# Mutations in an antibody Fv against ribosomal protein uL18

The target was large ribosomal subunit protein uL18, whose residues carry no prefix: MKQTRTAARQSRHQRIRRKVKGTSDRPRLAVFRSHQHIYAQVIDDTRHHTLVAASSLEPELRQKLGKGSTCAASIAVGRLIAERAKAAGIERVVFDRGGNIYHGRVKALADAAREGGLDF

The starting Fv, numbered sequentially along its heavy (H:) and light (L:) chains: VH: EVQLVQSGAEVKKPGESLKISCKGSGYTPDINLIGWVRQMPGKGLEWMGLISIPLSPPEYSPSFQGQVTISADKSITTAYLQWSSLKASDTAMYYCARQSPGGTARYDSWGQGTLVTVSS VL: DIVMTQTPLSSPVTLGQPASISCRSSQSLLDSDGDTVLSWLQQRPGQPPRLLIYEASNRFSGVPDRFSGSGAGTDFTLKISRVEAEDVGVYYCMQGLQAPSTFGGGTKVEIK

Structure prediction before any mutation:
């Protein structure tokens, strides 16, 4: 029944009222989903500054993938954000899943970012 | 908390250009995806599009593609909605709204609105 | 485009009595991640919209518990268990499954 999953999700959303915070030493990896695309940002919350970003909107990814709302697009964005973070000297992050359970497109992106070398 | 402050009401004539703004207040990096919504006088809500402030390419509703320009200035955490040539039918209230991290199309913070009046 | 149909168009309610608002989508709002991409918004007179319910049934932070959402697939309901004067306004359902995001036509809740 759908009820068990919905209840678990409500509980996790309530826990996330205390927002995940990143620092300069361990910035926040945040994931945003739209109905057509997925976005990732690495944010230094102490400076209110996005250090690196990636999305399925970027031309090279858009041409290769066709659709930006898939797990394949999420994997590609995860690889790209990890590559850009490493190029910027960022190895460790704190992951902000924004109240979603660790599954689907969010999981695909996070797993790819870990495989690409981000520690979280 | 994220607070969105929009530019003030505008009275314009057909054919004039206009650019209205939506600025995130304070030092919060959570202003990452900004959507624009039109409400014509006495009518319901219409989604126009969205933009990621760090990553500029917007997504547009097909009804608004080519009719408006959505843009952003990352350095001041501001999103813009722009017309090159206003029509009387553009008379409406325009809202910006922030999509929360992790949630798909979950607009949890709204600007106060900008009333645009276009009269001949 | 996904069509969102709200009923009733207007819901005059005696203060303290319940209100129930229905929203039907032209197709299922279940996404590939297993999430139902339906939100309920409240717009009080002269104010911007505000989020009440996301993902069909999750009450947003600061929203009173007299508001509840339910439903799945194509049929959704917003309930107000005991209407208060501050609940006057127009309520919209919204889908975010497909571009463009679309809204129901709105339901005006008013005190009779």
């Amino acid at each position: 029944m759908k009820q068990t999953r919905t209840a678990a999700r409500q509980s996790r959303h309530q826990r996330i009222r205390r927002k995940v915070k990143g620092t300069s030493d361990r910035p926040r990896l945040a994931v945003f989903r739209s109905h057509q695309h997925i976005y990732a940002q690495v944010i230094d919350d102490t400076r209110h500054h996005t250090l690196v970003a990636a999305s399925s909107l970027e031309p090279e990814l858009r041409q290769k993938l066709g659709k930006g709302s898939t797990c394949a697009a999420s994997i590609a964005v995860g690889r790209l954000i990890a590559e850009r973070a490493k190029a910027a000297g960022i190895e460790r992050v704190v992951f902000d899943r924004g109240g979603n359970i660790y599954h689907g497109r969010v999981k695909a992106l996070a797993d790819a970012a870990r495989e690409g070398g981000l520690d979280f | 908390e994220v607070q969105l402050v929009q530019s003030g009401a505008e009275v314009k004539k057909p054919g004039e250009s206009l650019k209205i703004s939506c600025k995130g207040s304070g030092y919060t990096p959570d202003i990452n995806l900004i959507g624009w919504v039109r409400q014509m006088p006495g009518k319901g809500l219409e989604w126009m599009g969205l933009i990621s402030i760090p990553l500029s390419p917007p997504e547009y509703s097909p009804s608004f593609q080519g009719q408006v320009t959505i843009s952003a200035d990352k350095s001041i955490t501001t999103a813009y909605l722009q017309w090159s040539s206003l029509k009387a039918s553009d008379t409406a209230m325009y809202y910006c709204a922030r999509q929360s991290p992790g949630g798909t199309a979950r607009y949890d913070s709204w600007g106060q609105g900008t009333l645009v009046t276009v009269s001949s | 485009d996904i069509v969102m149909t709200q009923t009733p168009l207007s819901s005059p309610v005696t203060l303290g009595q319940p209100a129930s608002i229905s929203c039907r989508s032209s197709q299922s709002l279940l996404d590939s991640d297993g999430d139902t991409v339906l939100s309920w918004l409240q717009q009080r007179p002269g104010q911007p919209p505000r989020l009440l319910i996301y993902e069909a049934s999750n009450r947003f932070s600061g929203v009173p518990d007299r508001f509840s959402g339910s439903g799945a697939g194509t049929d959704f309901t917003l309930k107000i268990s005991r209407v208060e004067a501050e609940d006057v306004g127009v309520y919209y359902c919204m889908q975010g499954l497909q571009a463009p995001s679309t809204f129901g036509g709105g339901t005006k809740v008013e005190i009779k």

All structures and binding outcomes were computed predictions, not measurements.

## H:Thr104Lys

H:Thr104, in CDR-H3, rested against Arg33 and Ser34. Replacing it with lysine gave a poorer predicted binder, and the starting design remained the baseline. The candidate could not be placed reliably on the target, although a long, positive side chain would plausibly be repelled by Arg33.

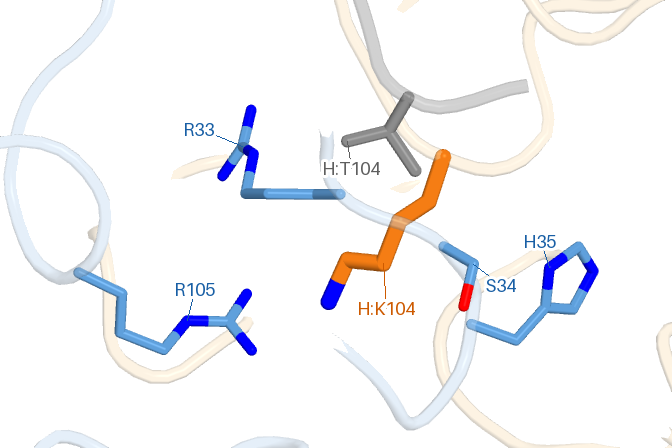
H:Thr104Lys, with the old side chain gray, the new one orange, and target residues Arg33, Ser34, His35 and Arg105 blue. Here and below, any dashes link polar atoms that lie close in one sampled model; the discussion ignores those that don't recur across predictions.

## H:Pro29Val/H:Pro58Thr

H:Pro29 in CDR-H1 lay against Ile43 and His48, while H:Pro58 in CDR-H2 had no consistent partner. The pair was predicted to be advantageous and became the baseline. H:Val29 kept both contacts, added His49 and hydrogen-bonded to Gln41 through its backbone, while the H:Thr58 backbone bonded to Arg62. The Fv shifted, bringing H:Ile31 onto Phe32 and Tyr39 but parting H:Tyr27 from His48. Removing the prolines may have let the loops settle differently, though neither mutation was isolated.

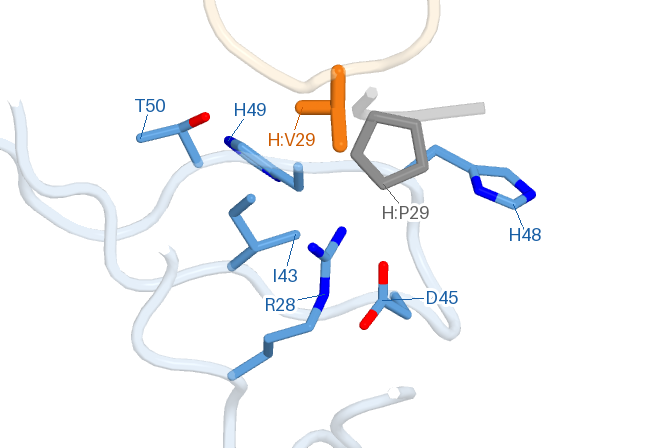
H:Pro29Val with Ile43, His48 and His49.

## H:Gly103Leu/L:Leu97Ile

H:Gly103 in CDR-H3 shared a backbone hydrogen bond with Arg33, and L:Leu97 in CDR-L3 grazed Gln36. The mutations were predicted to be tolerated but were not kept. H:Leu103 only brushed His13, and L:Ile97 His35 and Gln36, so neither seemed to bury much surface.

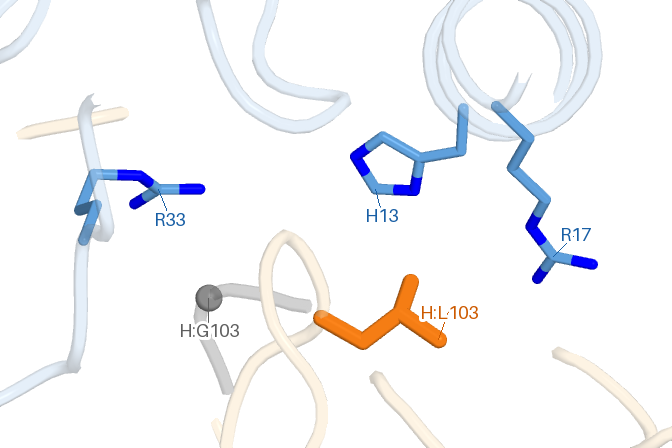
H:Gly103Leu with His13, Arg17 and Arg33.

## H:Pro101Tyr/L:Gln98Asn

H:Pro101 in CDR-H3 sat on Phe32, and L:Gln98 in CDR-L3 lightly touched Gln36. This candidate was a comparable predicted binder, so the baseline stood. H:Tyr101 retained Phe32, reached Gly98 and hydrogen-bonded to Asp96, while the L:Asn98 backbone bonded to Gln36. Why these additions brought no gain was unclear.

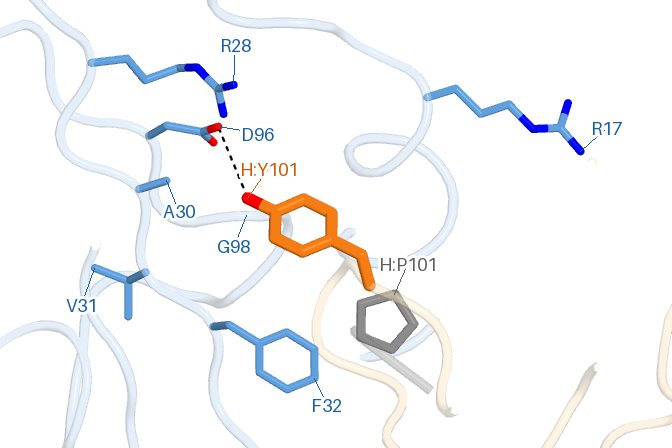
H:Pro101Tyr with Phe32, Asp96 and Gly98.

## H:Asp30Leu/H:Pro101Ile

H:Asp30 in CDR-H1 formed a salt bridge with Arg28, despite lying near the like-charged Asp96, and H:Pro101 contacted Phe32. The combination was predicted to be severely damaging and was discarded. No dependable pose emerged. Since H:101 had accepted tyrosine, loss of the salt bridge was the likelier cause, though β-branched isoleucine might also have distorted CDR-H3.

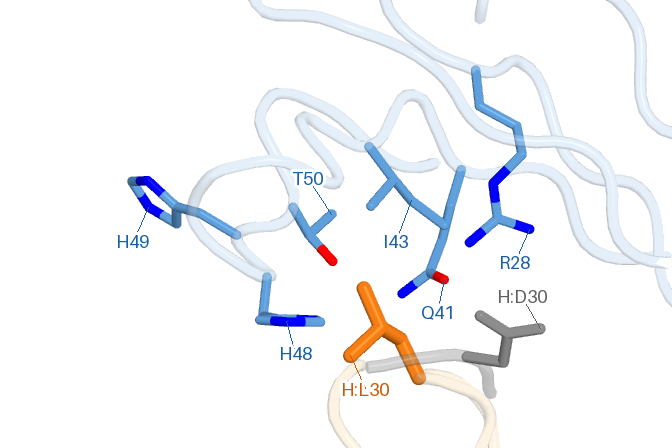
H:Asp30Leu with Arg28, Gln41 and Ile43.

## H:Thr104Gly/H:Ala105Thr

In this baseline, H:Thr104 met His35 through packing and a backbone hydrogen bond, and neighbouring H:Ala105 skimmed the same residue. The pair was predicted to be tolerated, leaving the baseline unchanged. H:Gly104 made faint contact with Arg33 and His35, and H:Thr105 with His35 and Gln36. The threonine side chain at H:104 thus appeared dispensable.

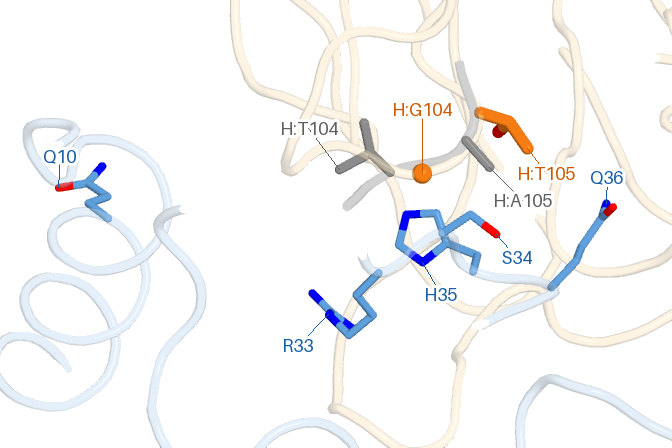
H:Thr104Gly/H:Ala105Thr with Arg33, His35 and Gln36.

## H:Pro57Val/L:Gly96Thr

H:Pro57 in CDR-H2 leaned on Leu57, and the backbone of L:Gly96 in CDR-L3 hydrogen-bonded to Gln36. The candidate was a better predicted binder and was carried forward. H:Val57 touched both Leu57 and Glu58, and L:Thr96 lay against His35. The pose moved again: H:Asn32 engaged Phe32 and Gln41, and H:Asp30 drew away from Asp96, although H:Val29 lost its bond to Gln41. Broader packing and reduced repulsion could both have contributed.

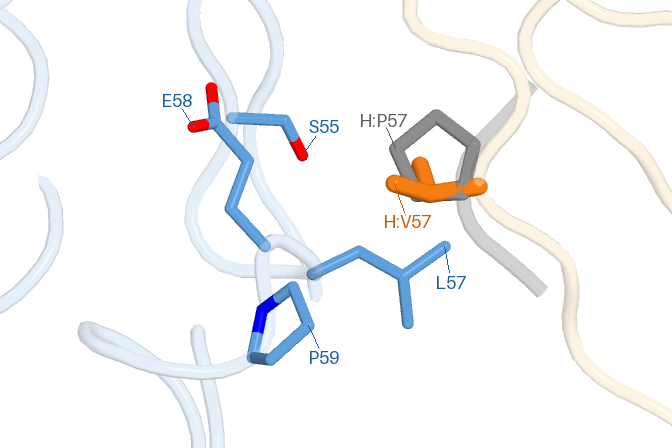
H:Pro57Val with Leu57 and Glu58.

## H:Leu55Val/L:Asp33Lys

H:Leu55 in CDR-H2 covered Ala53, Ala54, Ser55 and Glu58. L:Asp33 in CDR-L1 formed salt bridges with Arg33 and Arg105 and bonded to the latter's backbone. Mutating both gave a far poorer predicted binder, which was dropped. Its placement was uncertain, but reversing a charge between two arginines probably turned attraction into repulsion. The shorter valine may also have sacrificed packing.

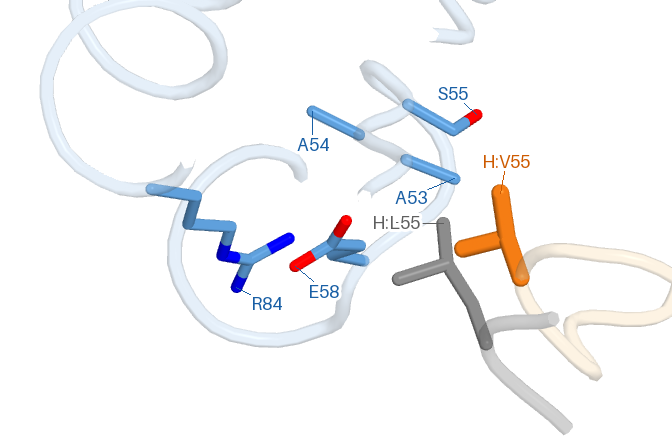
H:Leu55Val with Ala53, Ala54, Ser55 and Glu58.

## L:Asp35Phe

L:Asp35, also in CDR-L1, paired with Arg12 and Arg33. Phenylalanine was predicted to be tolerated here but was not adopted. The ring settled on Ile101, while L:Ser32 lost its hydrogen bond to the Ser69 backbone. The new hydrophobic contact perhaps offset the lost salt bridges, particularly as other aspartates remained beside Arg33.

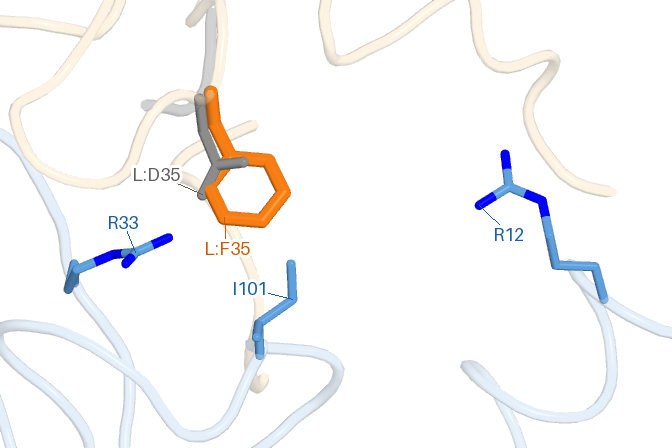
L:Asp35Phe with Arg12, Arg33 and Ile101.

## H:Leu33Tyr/L:Glu55Met

H:Leu33 in CDR-H1 pressed against Tyr39, whereas L:Glu55 in CDR-L2 scarcely reached Arg12. These mutations were predicted to be strongly damaging, and the baseline held. H:Tyr33 contacted Phe32, Ser34 and Leu57 and hydrogen-bonded to Ser55, while L:Met55 found no stable partner. The Fv shifted, and L:Asp31 lost its salt bridge to Arg105. The larger ring may have displaced the Fv, although removing a negative charge near a basic surface could also have mattered.

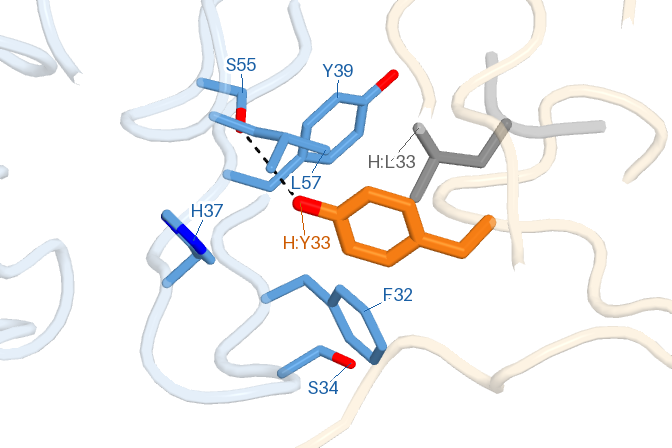
H:Leu33Tyr with Phe32, Ser34, Tyr39, Ser55 and Leu57.

## H:Ile31Ala/H:Tyr107Asn

H:Ile31 in CDR-H1 no longer had a steady contact, and H:Tyr107 in CDR-H3 rested on His35. The candidate was a similar predicted binder and was not retained. Neither new residue engaged the target consistently. A backbone hydrogen bond gained between L:Thr96 and His35 may have compensated for the missing ring.

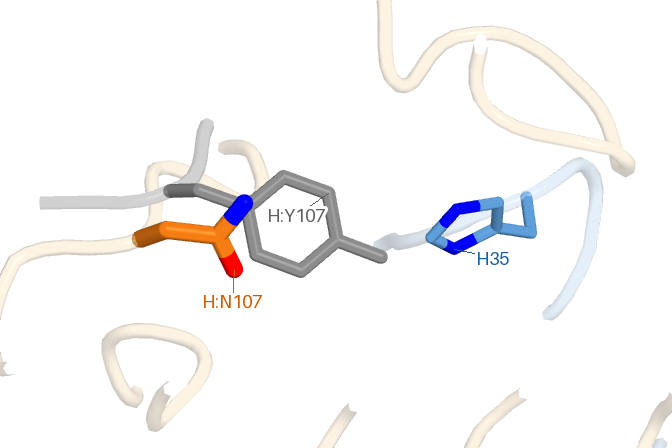
H:Tyr107Asn with His35.

## H:Val29Ala/H:Leu33Phe

H:Val29 contacted Ile43 and His48, and H:Leu33 contacted Tyr39. This candidate was a poorer predicted binder and was set aside. H:Ala29 kept both partners and added a backbone bond to Gln41, while H:Phe33 spread across Phe32, Ser34, Tyr39 and Leu57. The light chain, however, lost contacts with His35, Gln36 and Ser69. As with tyrosine, a ring at H:33 may have unsettled the wider interface, but neither ring was tested alone.

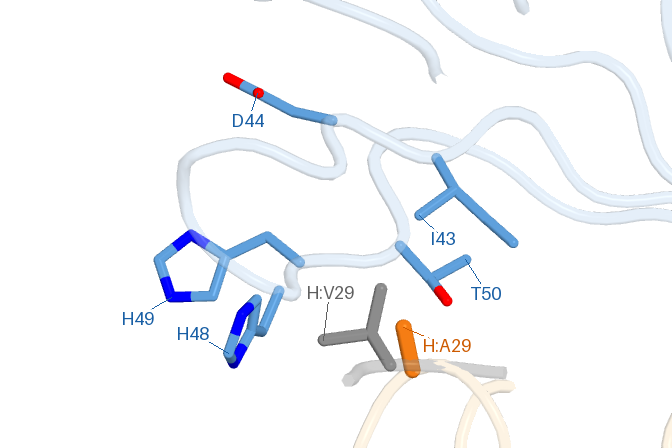
H:Val29Ala with Ile43 and His48.

## H:Val29Tyr

H:Val29, lying on Ile43 and His48, was next enlarged to tyrosine. The mutation was predicted to be tolerated, and valine stayed in the baseline. H:Tyr29 preserved both contacts and added Asp45, suggesting a patch with room for extra bulk but little reward for it.

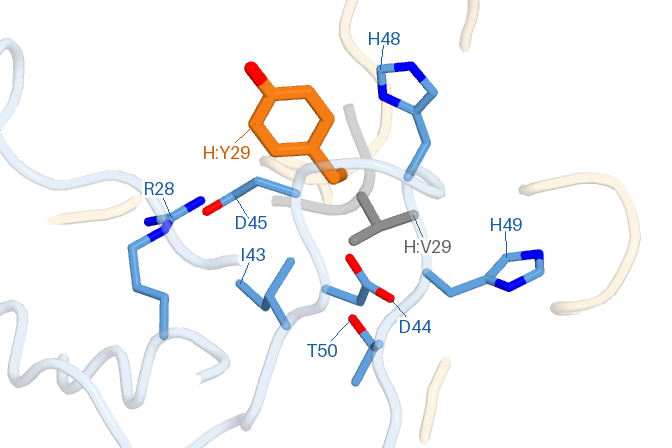
H:Val29Tyr with Ile43, Asp45 and His48.

## H:Ser52Phe

H:Ser52 in CDR-H2 made only glancing contact with Tyr39. Phenylalanine was predicted to be advantageous and joined the baseline. Its ring lay across Phe32, Tyr39, Gln41, Ala53 and Ser55, probably filling space over the target's strands that serine had left open. This apparently outweighed the loss of contact between H:Leu55 and Ser55 and of the salt bridge between L:Asp35 and Arg12.

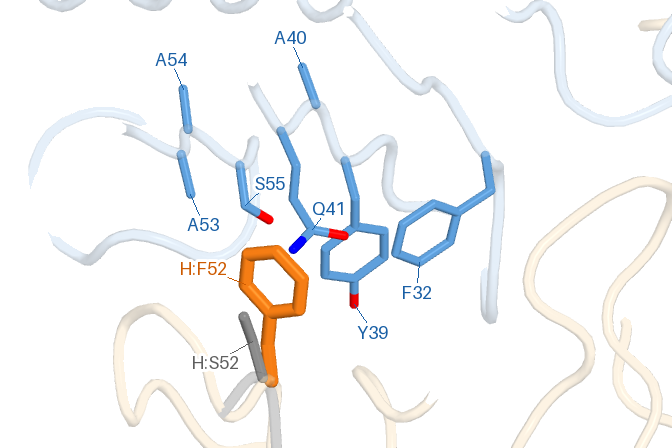
H:Ser52Phe with Phe32, Tyr39, Gln41, Ala53 and Ser55.

## L:Thr96Gly/L:Leu97Val

L:Thr96 sat against His35, and L:Leu97 brushed His35 and Gln36. The pair was predicted to be tolerated and was not kept. Both new residues touched the target only lightly. Framework residue H:Trp47 met His35 in place of H:Leu50 and H:Tyr107, suggesting interchangeable partners there. The neutral return to glycine also hinted that H:Pro57Val had mattered more in the earlier pairing, although the background had since changed.

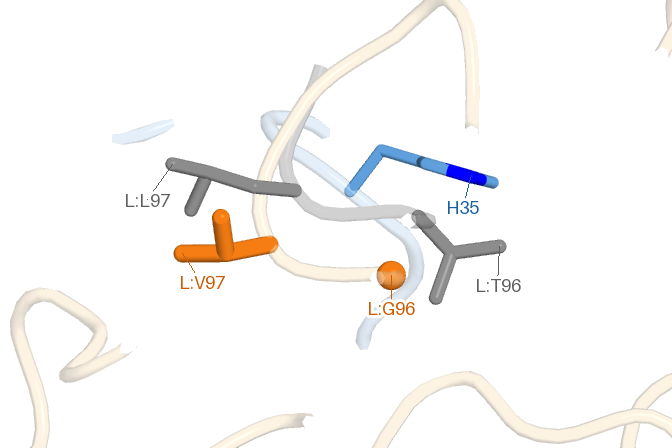
L:Thr96Gly/L:Leu97Val with His35.

## L:Leu97Val

L:Leu97, at the fringe of His35 and Gln36, was then shortened on its own. The result was an essentially equivalent predicted binder, and the baseline stayed. Valine made the same marginal contacts, consistent with a position that contributed little.

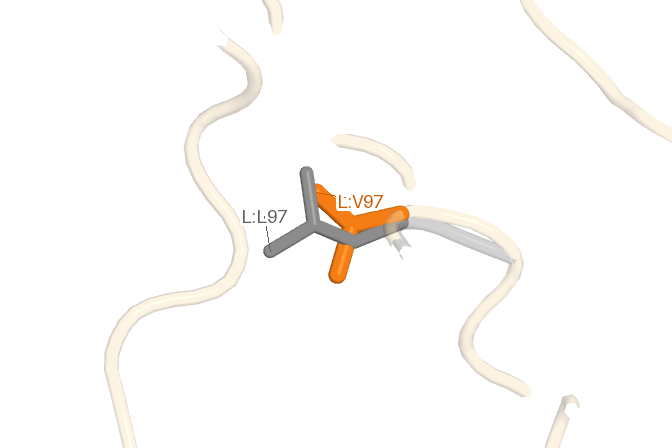
L:Leu97Val, with no target residue near enough to be drawn.

## H:Gln99Arg/L:Asp31Thr

H:Gln99 in CDR-H3 touched and hydrogen-bonded to Ser34, while L:Asp31 in CDR-L1 formed salt bridges with Arg33 and Arg105. The combination was predicted to be damaging and was rejected. H:Arg99 bonded to Ser34 and Tyr39, and L:Thr31 lay on His35, but H:Gly103 lost its backbone bond to Gly98. Both mutations made the Fv more positive, which probably suited this arginine-rich surface less well.

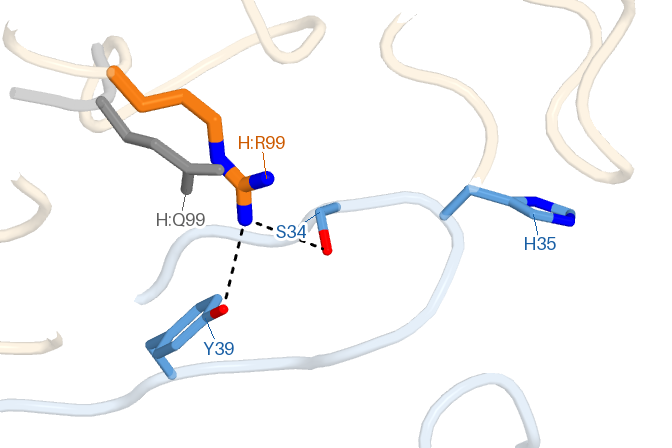
H:Gln99Arg with Ser34, His35 and Tyr39.

## H:Pro29Val/H:Ser52Phe/H:Pro57Val/H:Pro58Thr/L:Gly96Thr

The best design overall carried these five mutations. It was a far better predicted binder than the starting Fv, and its interface was modelled with confidence.

Final sequence: VH: EVQLVQSGAEVKKPGESLKISCKGSGYTVDINLIGWVRQMPGKGLEWMGLIFIPLSVTEYSPSFQGQVTISADKSITTAYLQWSSLKASDTAMYYCARQSPGGTARYDSWGQGTLVTVSS VL: DIVMTQTPLSSPVTLGQPASISCRSSQSLLDSDGDTVLSWLQQRPGQPPRLLIYEASNRFSGVPDRFSGSGAGTDFTLKISRVEAEDVGVYYCMQTLQAPSTFGGGTKVEIK

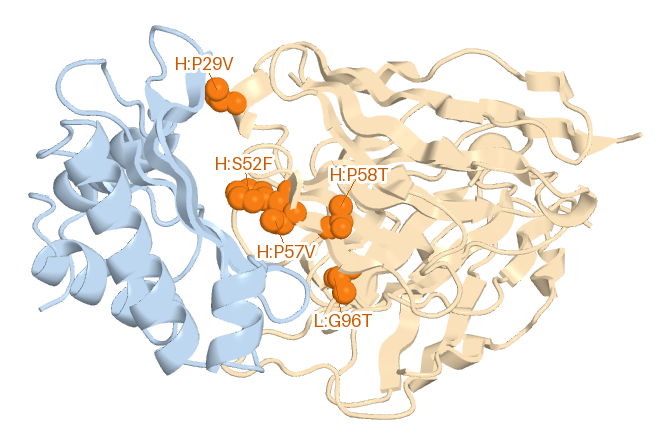
The final complex, with the target pale blue, the Fv pale orange and the mutated side chains as orange spheres.

Against uL18, the predictions favored hydrophobic coverage of the strands around Phe32 and Tyr39, flanked by acidic residues. The clearest single gain was phenylalanine at H:52. Around it, the best design placed aliphatic side chains at H:33, H:55 and H:57, with H:Asn32 and H:Gln99 supplying hydrogen bonds. Valine or tyrosine at H:29 suited the Ile43 and His48 patch, and both candidates that removed prolines from H:29, H:57 or H:58 fared better. On the evidence of paired mutations, aspartate was favored at H:30, facing Arg28, and at L:31 and L:33, facing Arg33 and Arg105. L:35 and L:96 to L:98 were more permissive.

The predictions argued against lysine at H:104 and, less conclusively, against aromatic rings at H:33, removal of those three aspartates, or other positive charges near Arg33.